Client: The target is a hemerythrin-like domain-containing protein from Oxalobacteraceae.

Target sequence: MTTSLTSLWSPDLAVGSVTLDRRNRDVFEQLAAAGSRIERLDAADLTRWLRATYTQFDTLLLEEEAELAEIAYPELAFHRKLHEQARSITRTARLQLARPDSATLVADLARESCAALSFWLMRHVIDVDKLFFPYIDARYRVA

Starting nanobody: QVQLQESGGGLVQAGGSLRLSCAASGNTSGIIYMGWYRQAPGKEREFVAAIIGRYFLFYADSVKGRFTISRDNAKNTVYLQMNSLKPEDTAVYYCASEFGKYWGQGTQVTVSS

Folding the sequences together gives this model.
């Protein structure tokens, strides 16, 4: 049975930055692709796809932190702490992939970890990322 | 099709505890997301807690440390243990599956001061 991991992206998640909104949407779509990858890839290829997906997610977090650092966002340290919650998800998932029997569980892990990262990202954008866009916009106008 | 049935709501004094249950039935294979939302009168439905797969638990900040989500896969049931209840926790609590594709009918929780 195919469990649909529909992308959680919607226009309501837009923060108003073309670059940030596209990056977030691309990550949601990458995470949602787990369903088709489970159907099409063997365990080794699915594992490679998952590791690449976790790397893409970790990179999203680093890029956002760098952008906030560039504008001297006053709550960057707190923002980084919130990002450590997401890094814990990818770390936990990578530990499960390192188990000797991971090939028998990789499909479930793909579904579960991608859903968890999607949910985390959706909550993070709603609760947190929308708070910093006015700082980006104000600095752009001044600069 | 998936059907969700909440139970365990009721009236409780502030500081008290309740345990909500959500039993899933129908085509439950492949369900990985089970969550709780709540809606107070005149307010929008808000996220409370979710469990995704075996390892990933999420809580709204307003309930962290007081509420615990758990699941019993043999019973296809998710639980919400609510401790140290406050009048602000008064709401209809809804169980949801698959990121809101399926919803239960809701169970009333009323916390008196």
């Amino acid at each position: 049975m195919t469990t649909s991991l529909t992308s959680l992206w919607s226009p309501d998640l837009a923060v108003g930055s073309v670059t940030l909104d596209r990056r977030n949407r691309d990550v949601f779509e990458q995470l949602a692709a787990a369903g088709s990858r489970i159907e099409r890839l063997d365990a080794a290829d699915l594992t490679r796809w998952l590791r690449a997906t976790y790397t893409q997610f970790d990179t999203l977090l680093l890029e956002e932190e760098a952008e906030l650092a560039e504008i001297a966002y006053p709550e960057l340290a707190f923002h980084r702490k919130l990002h450590e919650q997401a890094r814990s998800i990818t770390r936990t998932a990578r530990l499960q992939l390192a188990r000797p029997d991971s090939a028998t569980l990789v499909a479930d892990l793909a579904r579960e970890s991608c859903a968890a990262l999607s949910f985390w990202l959706m909550r993070h954008v709603i609760d947190v990322d929308k708070l910093f866009f006015p700082y980006i916009d104000a600095r752009y106008r001044v600069a | 099709q998936v059907q969700l049935q909440e139970s365990g709501g009721g009236l409780v004094q502030a500081g008290g505890s309740l345990r909500l249950s959500c039993a899933a039935s129908g085509n439950t294979s492949g369900i990985i997301y089970m969550g709780w939302y709540r809606q107070a009168p005149g307010k929008e439905r808000e996220f409370v807690a979710a469990i995704i797969g075996r390892y990933f638990l999420f809580y709204a900040d307003s309930v962290k440390g007081r509420f615990t989500i758990s699941r019993d896969n043999a019973k296809n049931t998710v639980y919400l243990q609510m401790n140290s209840l406050k009048p602000e926790d008064t709401a209809v609590y809804y169980c949801a599956s698959e990121f809101g594709k399926y919803w239960g009918q809701g169970t009333q929780v009323t916390v008196s001061s």

Consultant: All structures and binding effects here are computed, not measured.

Client: Numbering each chain sequentially, the first design makes I32L in the binder's CDR1, where isoleucine rests against target R111 and E112. What happens?

Consultant: It comes out level with its parent, the starting nanobody, in the prediction. Leucine meets the same residues, so this contact seems indifferent to where the side chain branches. Only a design that comes out ahead becomes the new parent.

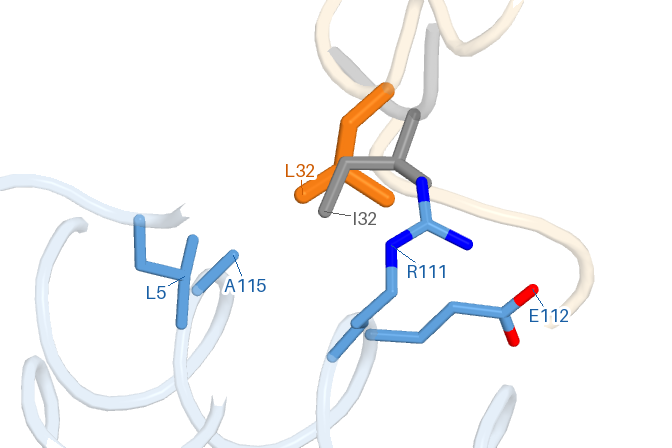
I32L beside target L5, R111, E112 and A115, with the old side chain gray, the new one orange and target residues blue. The close-ups each come from a single predicted structure, whose polar contacts are dashed; some don't hold up in repeat predictions, and the text doesn't count them.

Client: What about G53L in CDR2? The glycine only grazes target E112.

Consultant: That design falls far behind in the prediction. No reliable bound arrangement emerges, so there are no new contacts to inspect. Leucine may not fit, or the loop may need a backbone shape that glycine adopts more easily.

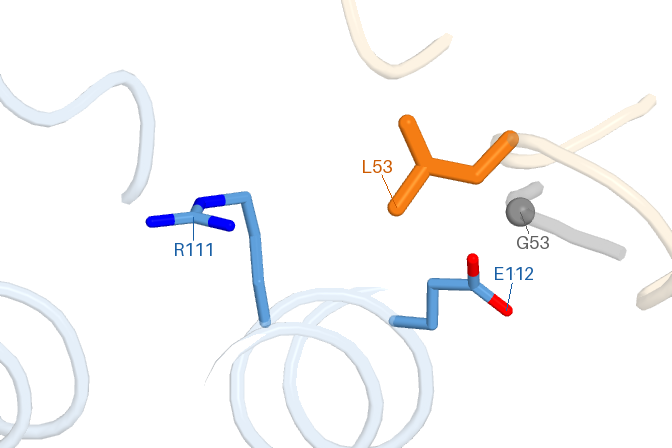
G53L with target R111 and E112.

Client: Suppose I32L, beside target R111 and E112, is paired with Y55H. The CDR2 tyrosine lies against target T92 and Q96, hydrogen bonding to the latter.

Consultant: The prediction puts the pair level with the parent. L32 adds target A115, H55 only brushes Q96 and E112, and binder R54 loses its salt bridge to E112. Those polar bonds appear dispensable, although the replacements could be offsetting each other.

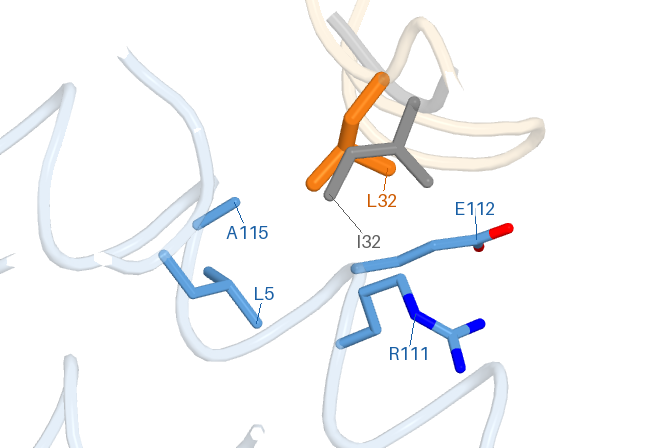
I32L with target L5, R111, E112 and A115.

Client: How do I52V and F58M fare together in CDR2? I52 touches target A115, A116 and F119, while F58 sits against I89, A116, F119 and W120.

Consultant: They come out behind in the prediction. V52 keeps only A116, and M58 only I89 and F119. Binder F56 gains target A93 and L109, but binder F47 leaves R123 and Y55 loses its hydrogen bond to Q96. Thinner coverage of the hydrophobic patch is a likely cause, though neither replacement can be singled out.

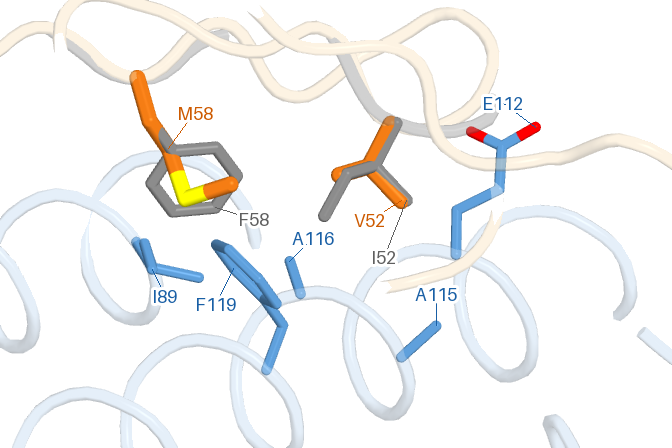
F58M and I52V, with the old binder laid onto the new pose, beside target I89, E112, A115, A116 and F119.

Client: And Y55W, replacing the tyrosine that meets target T92 and Q96?

Consultant: The predicted result is essentially a tie. Tryptophan lies against target Q96, L109 and E112 without the hydrogen bond. Its broader ring may make up for the contacts it gives away.

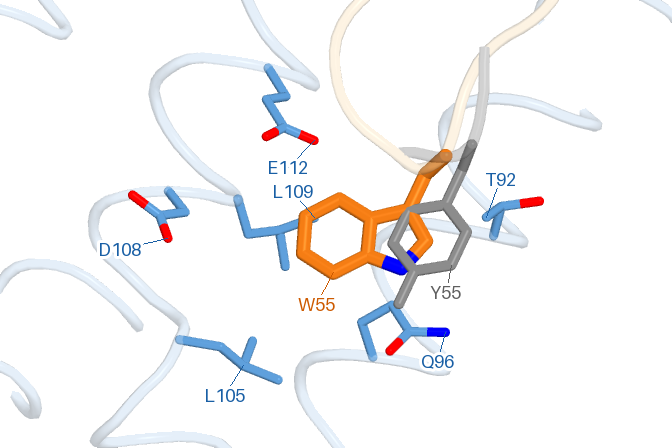
Y55W with target T92, Q96, L105, D108, L109 and E112.

Client: What does G53H do at the glycine near target E112?

Consultant: It leaves the design far behind in the prediction, with no dependable placement on the target. Histidine is more polar than leucine and fares similarly, which suggests a problem of space or backbone shape.

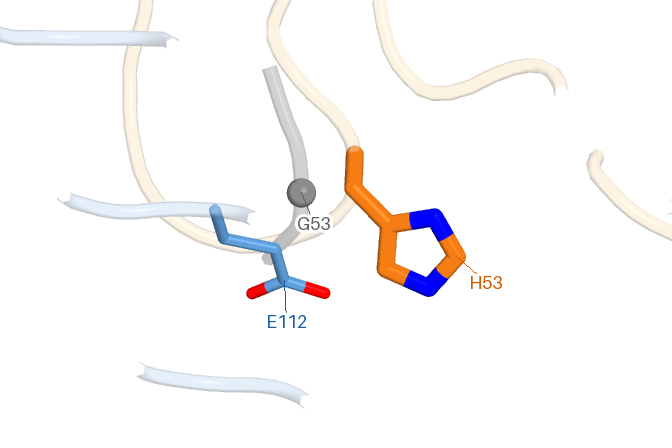
G53H with target E112.

Client: Another design combines Y55R and F58G. The tyrosine contacts target T92 and Q96, and the phenylalanine covers I89, A116, F119 and W120.

Consultant: In the prediction it comes out far behind, and its binding position is uncertain. Glycine removes a hydrophobic side chain and loosens the backbone, making F58G a plausible cause, but the arginine could also contribute.

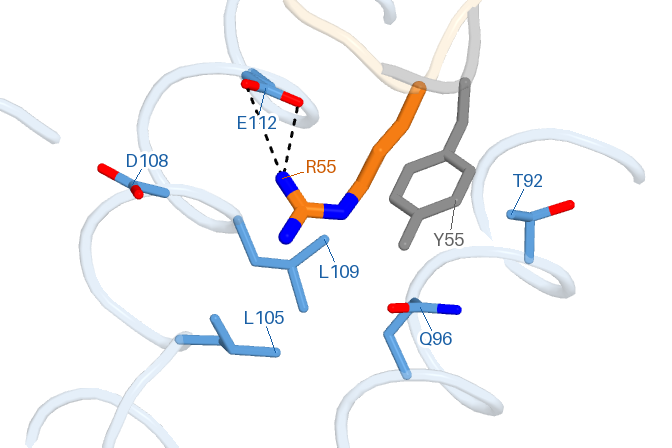
Y55R with target T92, Q96, L105, D108, L109 and E112.

Client: What about F56V? This CDR2 ring sits among target I89, T92, E112, S113 and A116.

Consultant: Valine comes out far behind the parent in the prediction. No convincing complex forms. Though still hydrophobic, valine is probably too short to span the target helices as the ring does.

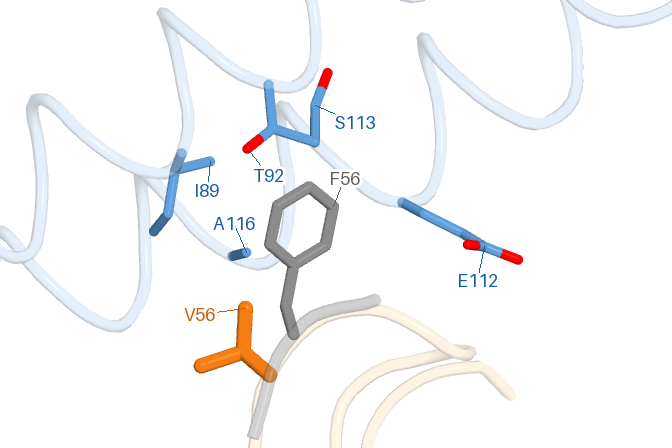
F56V with target I89, T92, E112, S113 and A116.

Client: G53E puts an acid where glycine skims target E112. How does that go?

Consultant: The prediction places it far behind, without a settled binding position. Repulsion from E112 is possible, but leucine and histidine suffer without a negative charge, so losing glycine is the simpler explanation.

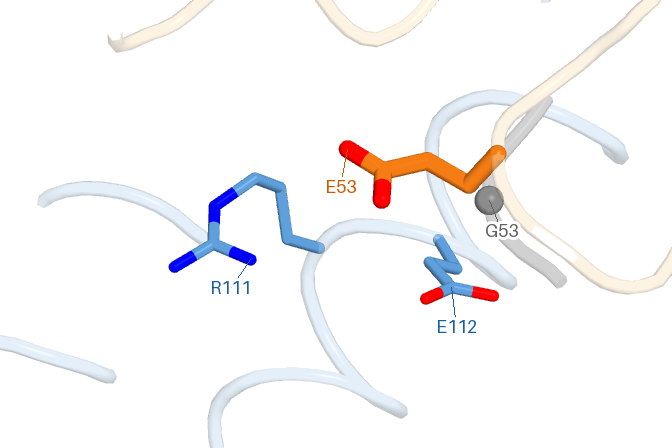
G53E with target R111 and E112.

Client: And F58I, at the ring that meets target I89, A116, F119 and W120?

Consultant: This design comes out ahead in the prediction and becomes the parent. Isoleucine keeps all those partners. Binder F56 also reaches target A93 and L109, and binder Y59 gains a backbone hydrogen bond to target Q85. A compact, branched side chain may let CDR2 settle closer while still covering the patch, which methionine only partly covers in its paired design.

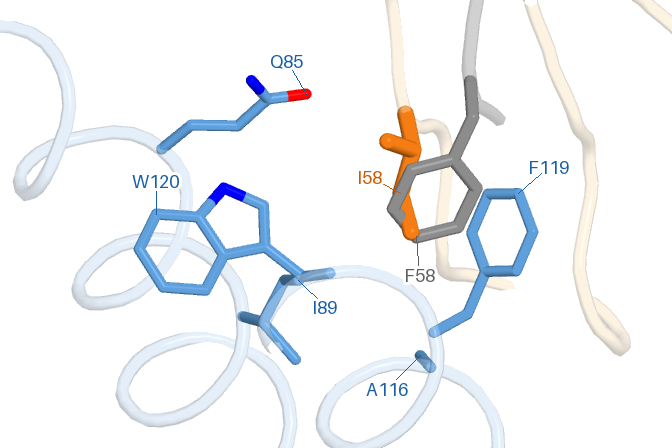
F58I with target Q85, I89, A116, F119 and W120.

Client: Binder F56 now touches target I89, T92, A93, L109, E112, S113 and A116. What does F56H do?

Consultant: It drops far behind the new parent in the prediction and cannot be placed reliably. Histidine keeps a ring, but a smaller, polar one probably suits this largely nonpolar groove poorly.

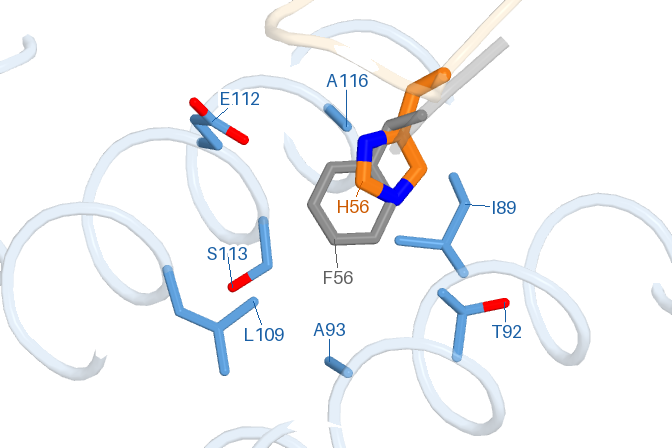
F56H with target I89, T92, A93, L109, E112, S113 and A116.

Client: What about G53K, a positive charge where glycine lightly touches target E112?

Consultant: Lysine comes out far behind in the prediction, with no trustworthy complex. Hydrophobic, polar, acidic and basic replacements now share that result, so the position seems to need glycine's small size or backbone freedom.

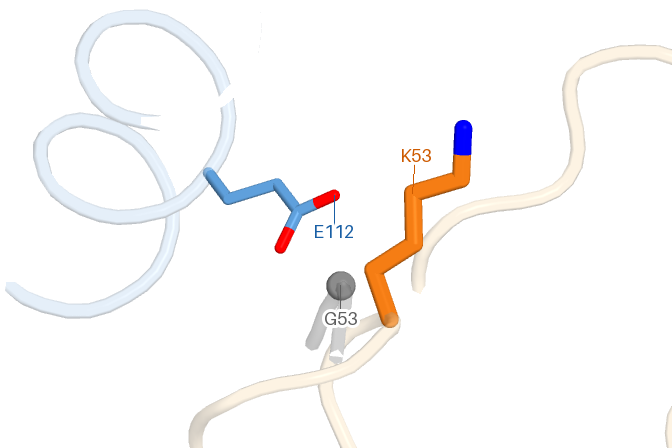
G53K with target E112.

Client: S29K in CDR1 and E98D in CDR3 come together. Neither original residue keeps a steady contact with the target.

Consultant: The pair comes out ahead in the prediction, and both replacements join F58I in the parent. Neither new residue holds a steady contact either, so the contacts don't explain the gain or show which replacement matters.

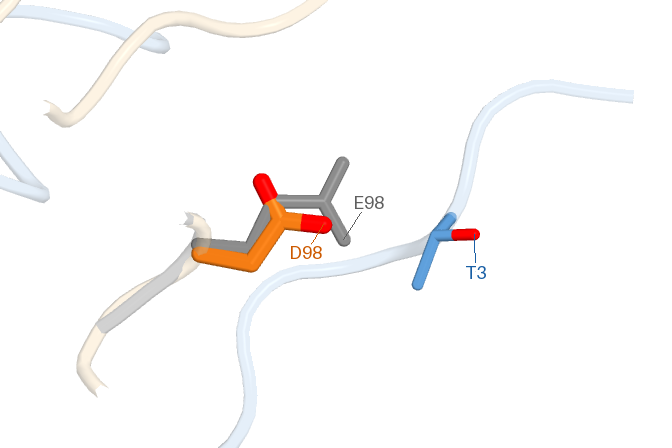
E98D with target T3.

Client: How about Y33F in CDR1, where the tyrosine leans on target F119?

Consultant: The prediction puts it ahead, so the parent takes on Y33F too. Phenylalanine still meets F119. Removing the hydroxyl may lower the cost of burying this ring against a nonpolar neighbor, though the contacts themselves show no difference.

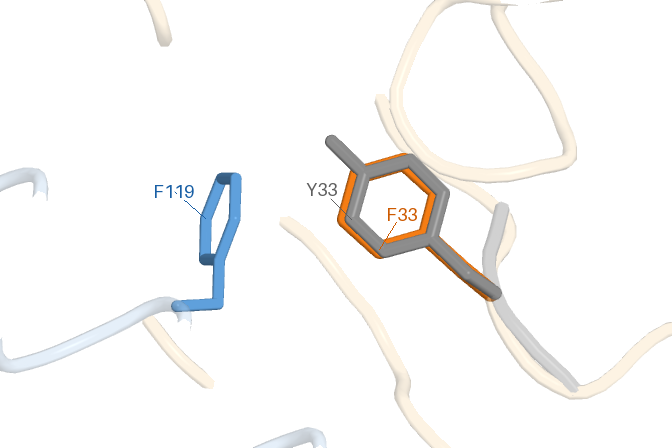
Y33F with target F119.

Client: On that parent, what of I32L with F56H? I32 now just grazes target R111, E112 and A115, while F56 fills the groove lined by I89, T92, A93, L109, E112, S113 and A116.

Consultant: Together they land far behind in the prediction. L32 presses more closely on its neighbors, but H56 loses T92, A93 and L109, and binder Y55 loses its hydrogen bond to target Q96. Histidine is the likelier cause, given how each replacement behaves alone on earlier parents.

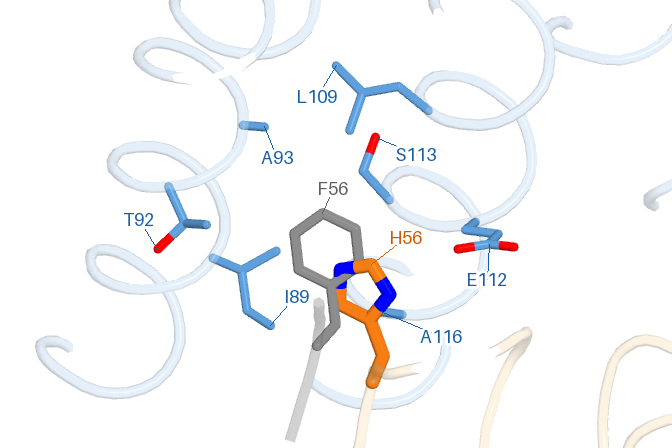
F56H among target I89, T92, A93, L109, E112, S113 and A116.

Client: And R54N in CDR2? In this parent, the arginine makes only glancing contact with target L105, D108 and E112.

Consultant: It comes out about even in the prediction, so the parent stays. Asparagine just brushes E112. Binder I52 trades target F119 for E112, and the hydrogen bond from binder Y55 to Q96 disappears. The arginine's charge apparently adds little here, despite the acids nearby.

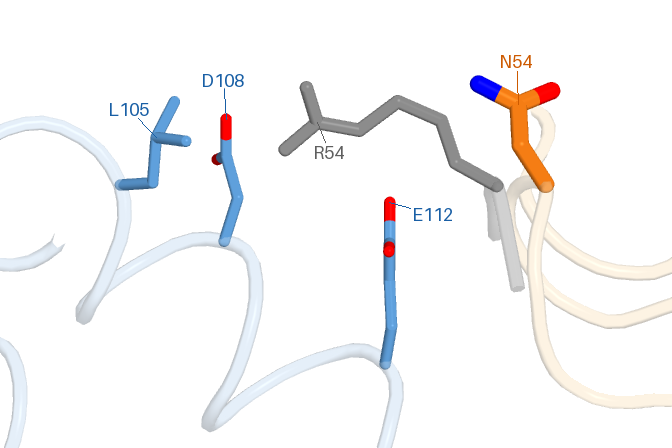
R54N with target L105, D108 and E112.

Client: What happens when G30H accompanies F56H? G30 in CDR1 has no lasting target contact, and F56 occupies its groove between the helices.

Consultant: That combination is far behind the parent in the prediction. H30 finds no steady partner, while H56 keeps target I89, T92, S113 and A116 but loses A93, L109 and E112. Poorer filling of the groove probably accounts for it, although an effect of G30H can't be excluded.

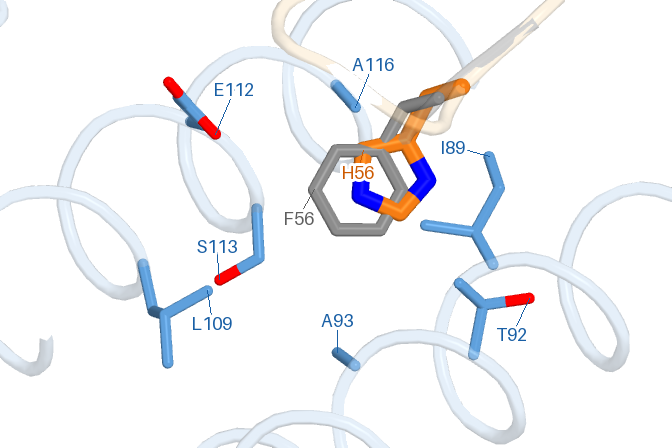
F56H beside target I89, T92, A93, L109, E112, S113 and A116.

Client: And F56H alone on this parent, starting from the same groove contacts?

Consultant: By itself it comes out far behind in the prediction. Histidine touches target I89, T92, E112, S113 and A116 but misses A93 and L109. This replacement is therefore enough for a large setback, probably because it puts polar atoms in the groove and leaves that hydrophobic end uncovered.

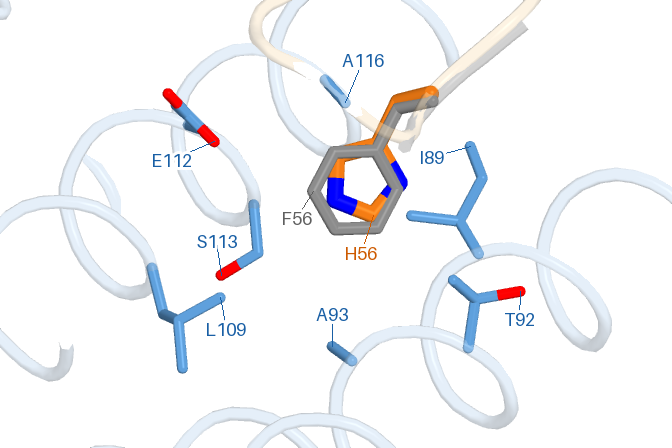
F56H with target I89, T92, A93, L109, E112, S113 and A116.

Client: Which design is best overall?

Consultant: The one carrying S29K, Y33F, F58I and E98D, which comes out far ahead of the starting nanobody in the prediction, with a confidently modelled interface.

Its sequence: QVQLQESGGGLVQAGGSLRLSCAASGNTKGIIFMGWYRQAPGKEREFVAAIIGRYFLIYADSVKGRFTISRDNAKNTVYLQMNSLKPEDTAVYYCASDFGKYWGQGTQVTVSS

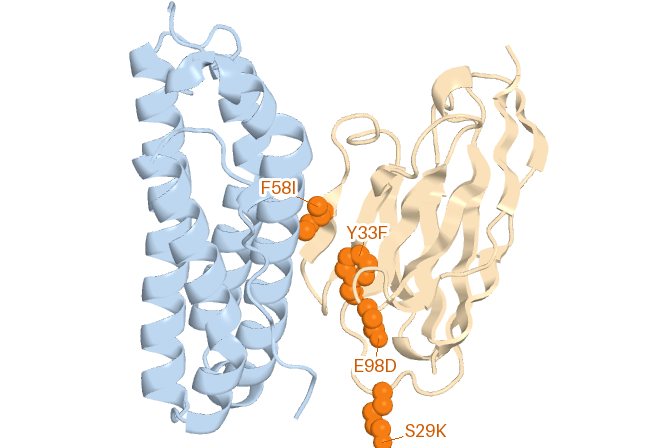
The whole final complex, with the target pale blue, the binder pale orange and side chains that differ from the start as orange spheres.

Client: So what does this target want from a binder?

Consultant: The predictions favor closely fitted hydrophobic side chains on its helical face, mostly from CDR2. They favor phenylalanine at binder position 56, reaching across target I89, A93, L109 and A116, and isoleucine at 58, against I89, A116, F119 and W120. Target F119 is also surrounded by binder F33, F47, I52 and F99, with phenylalanine preferred to tyrosine at 33.

Around that core, binder Y59 makes a backbone hydrogen bond to target Q85, Y55 hydrogen bonds to Q96, and framework D61 rests against F78 and L82. There is some latitude at the edges: leucine at 32, asparagine at 54 and tryptophan at 55 each change little. Binder K29 and D98 are favored as a pair, for no evident reason.

For predicted binding, keep glycine at 53, avoid a small or polar residue at 56, and be wary of changes that thin the hydrophobic coverage from 52 and 58.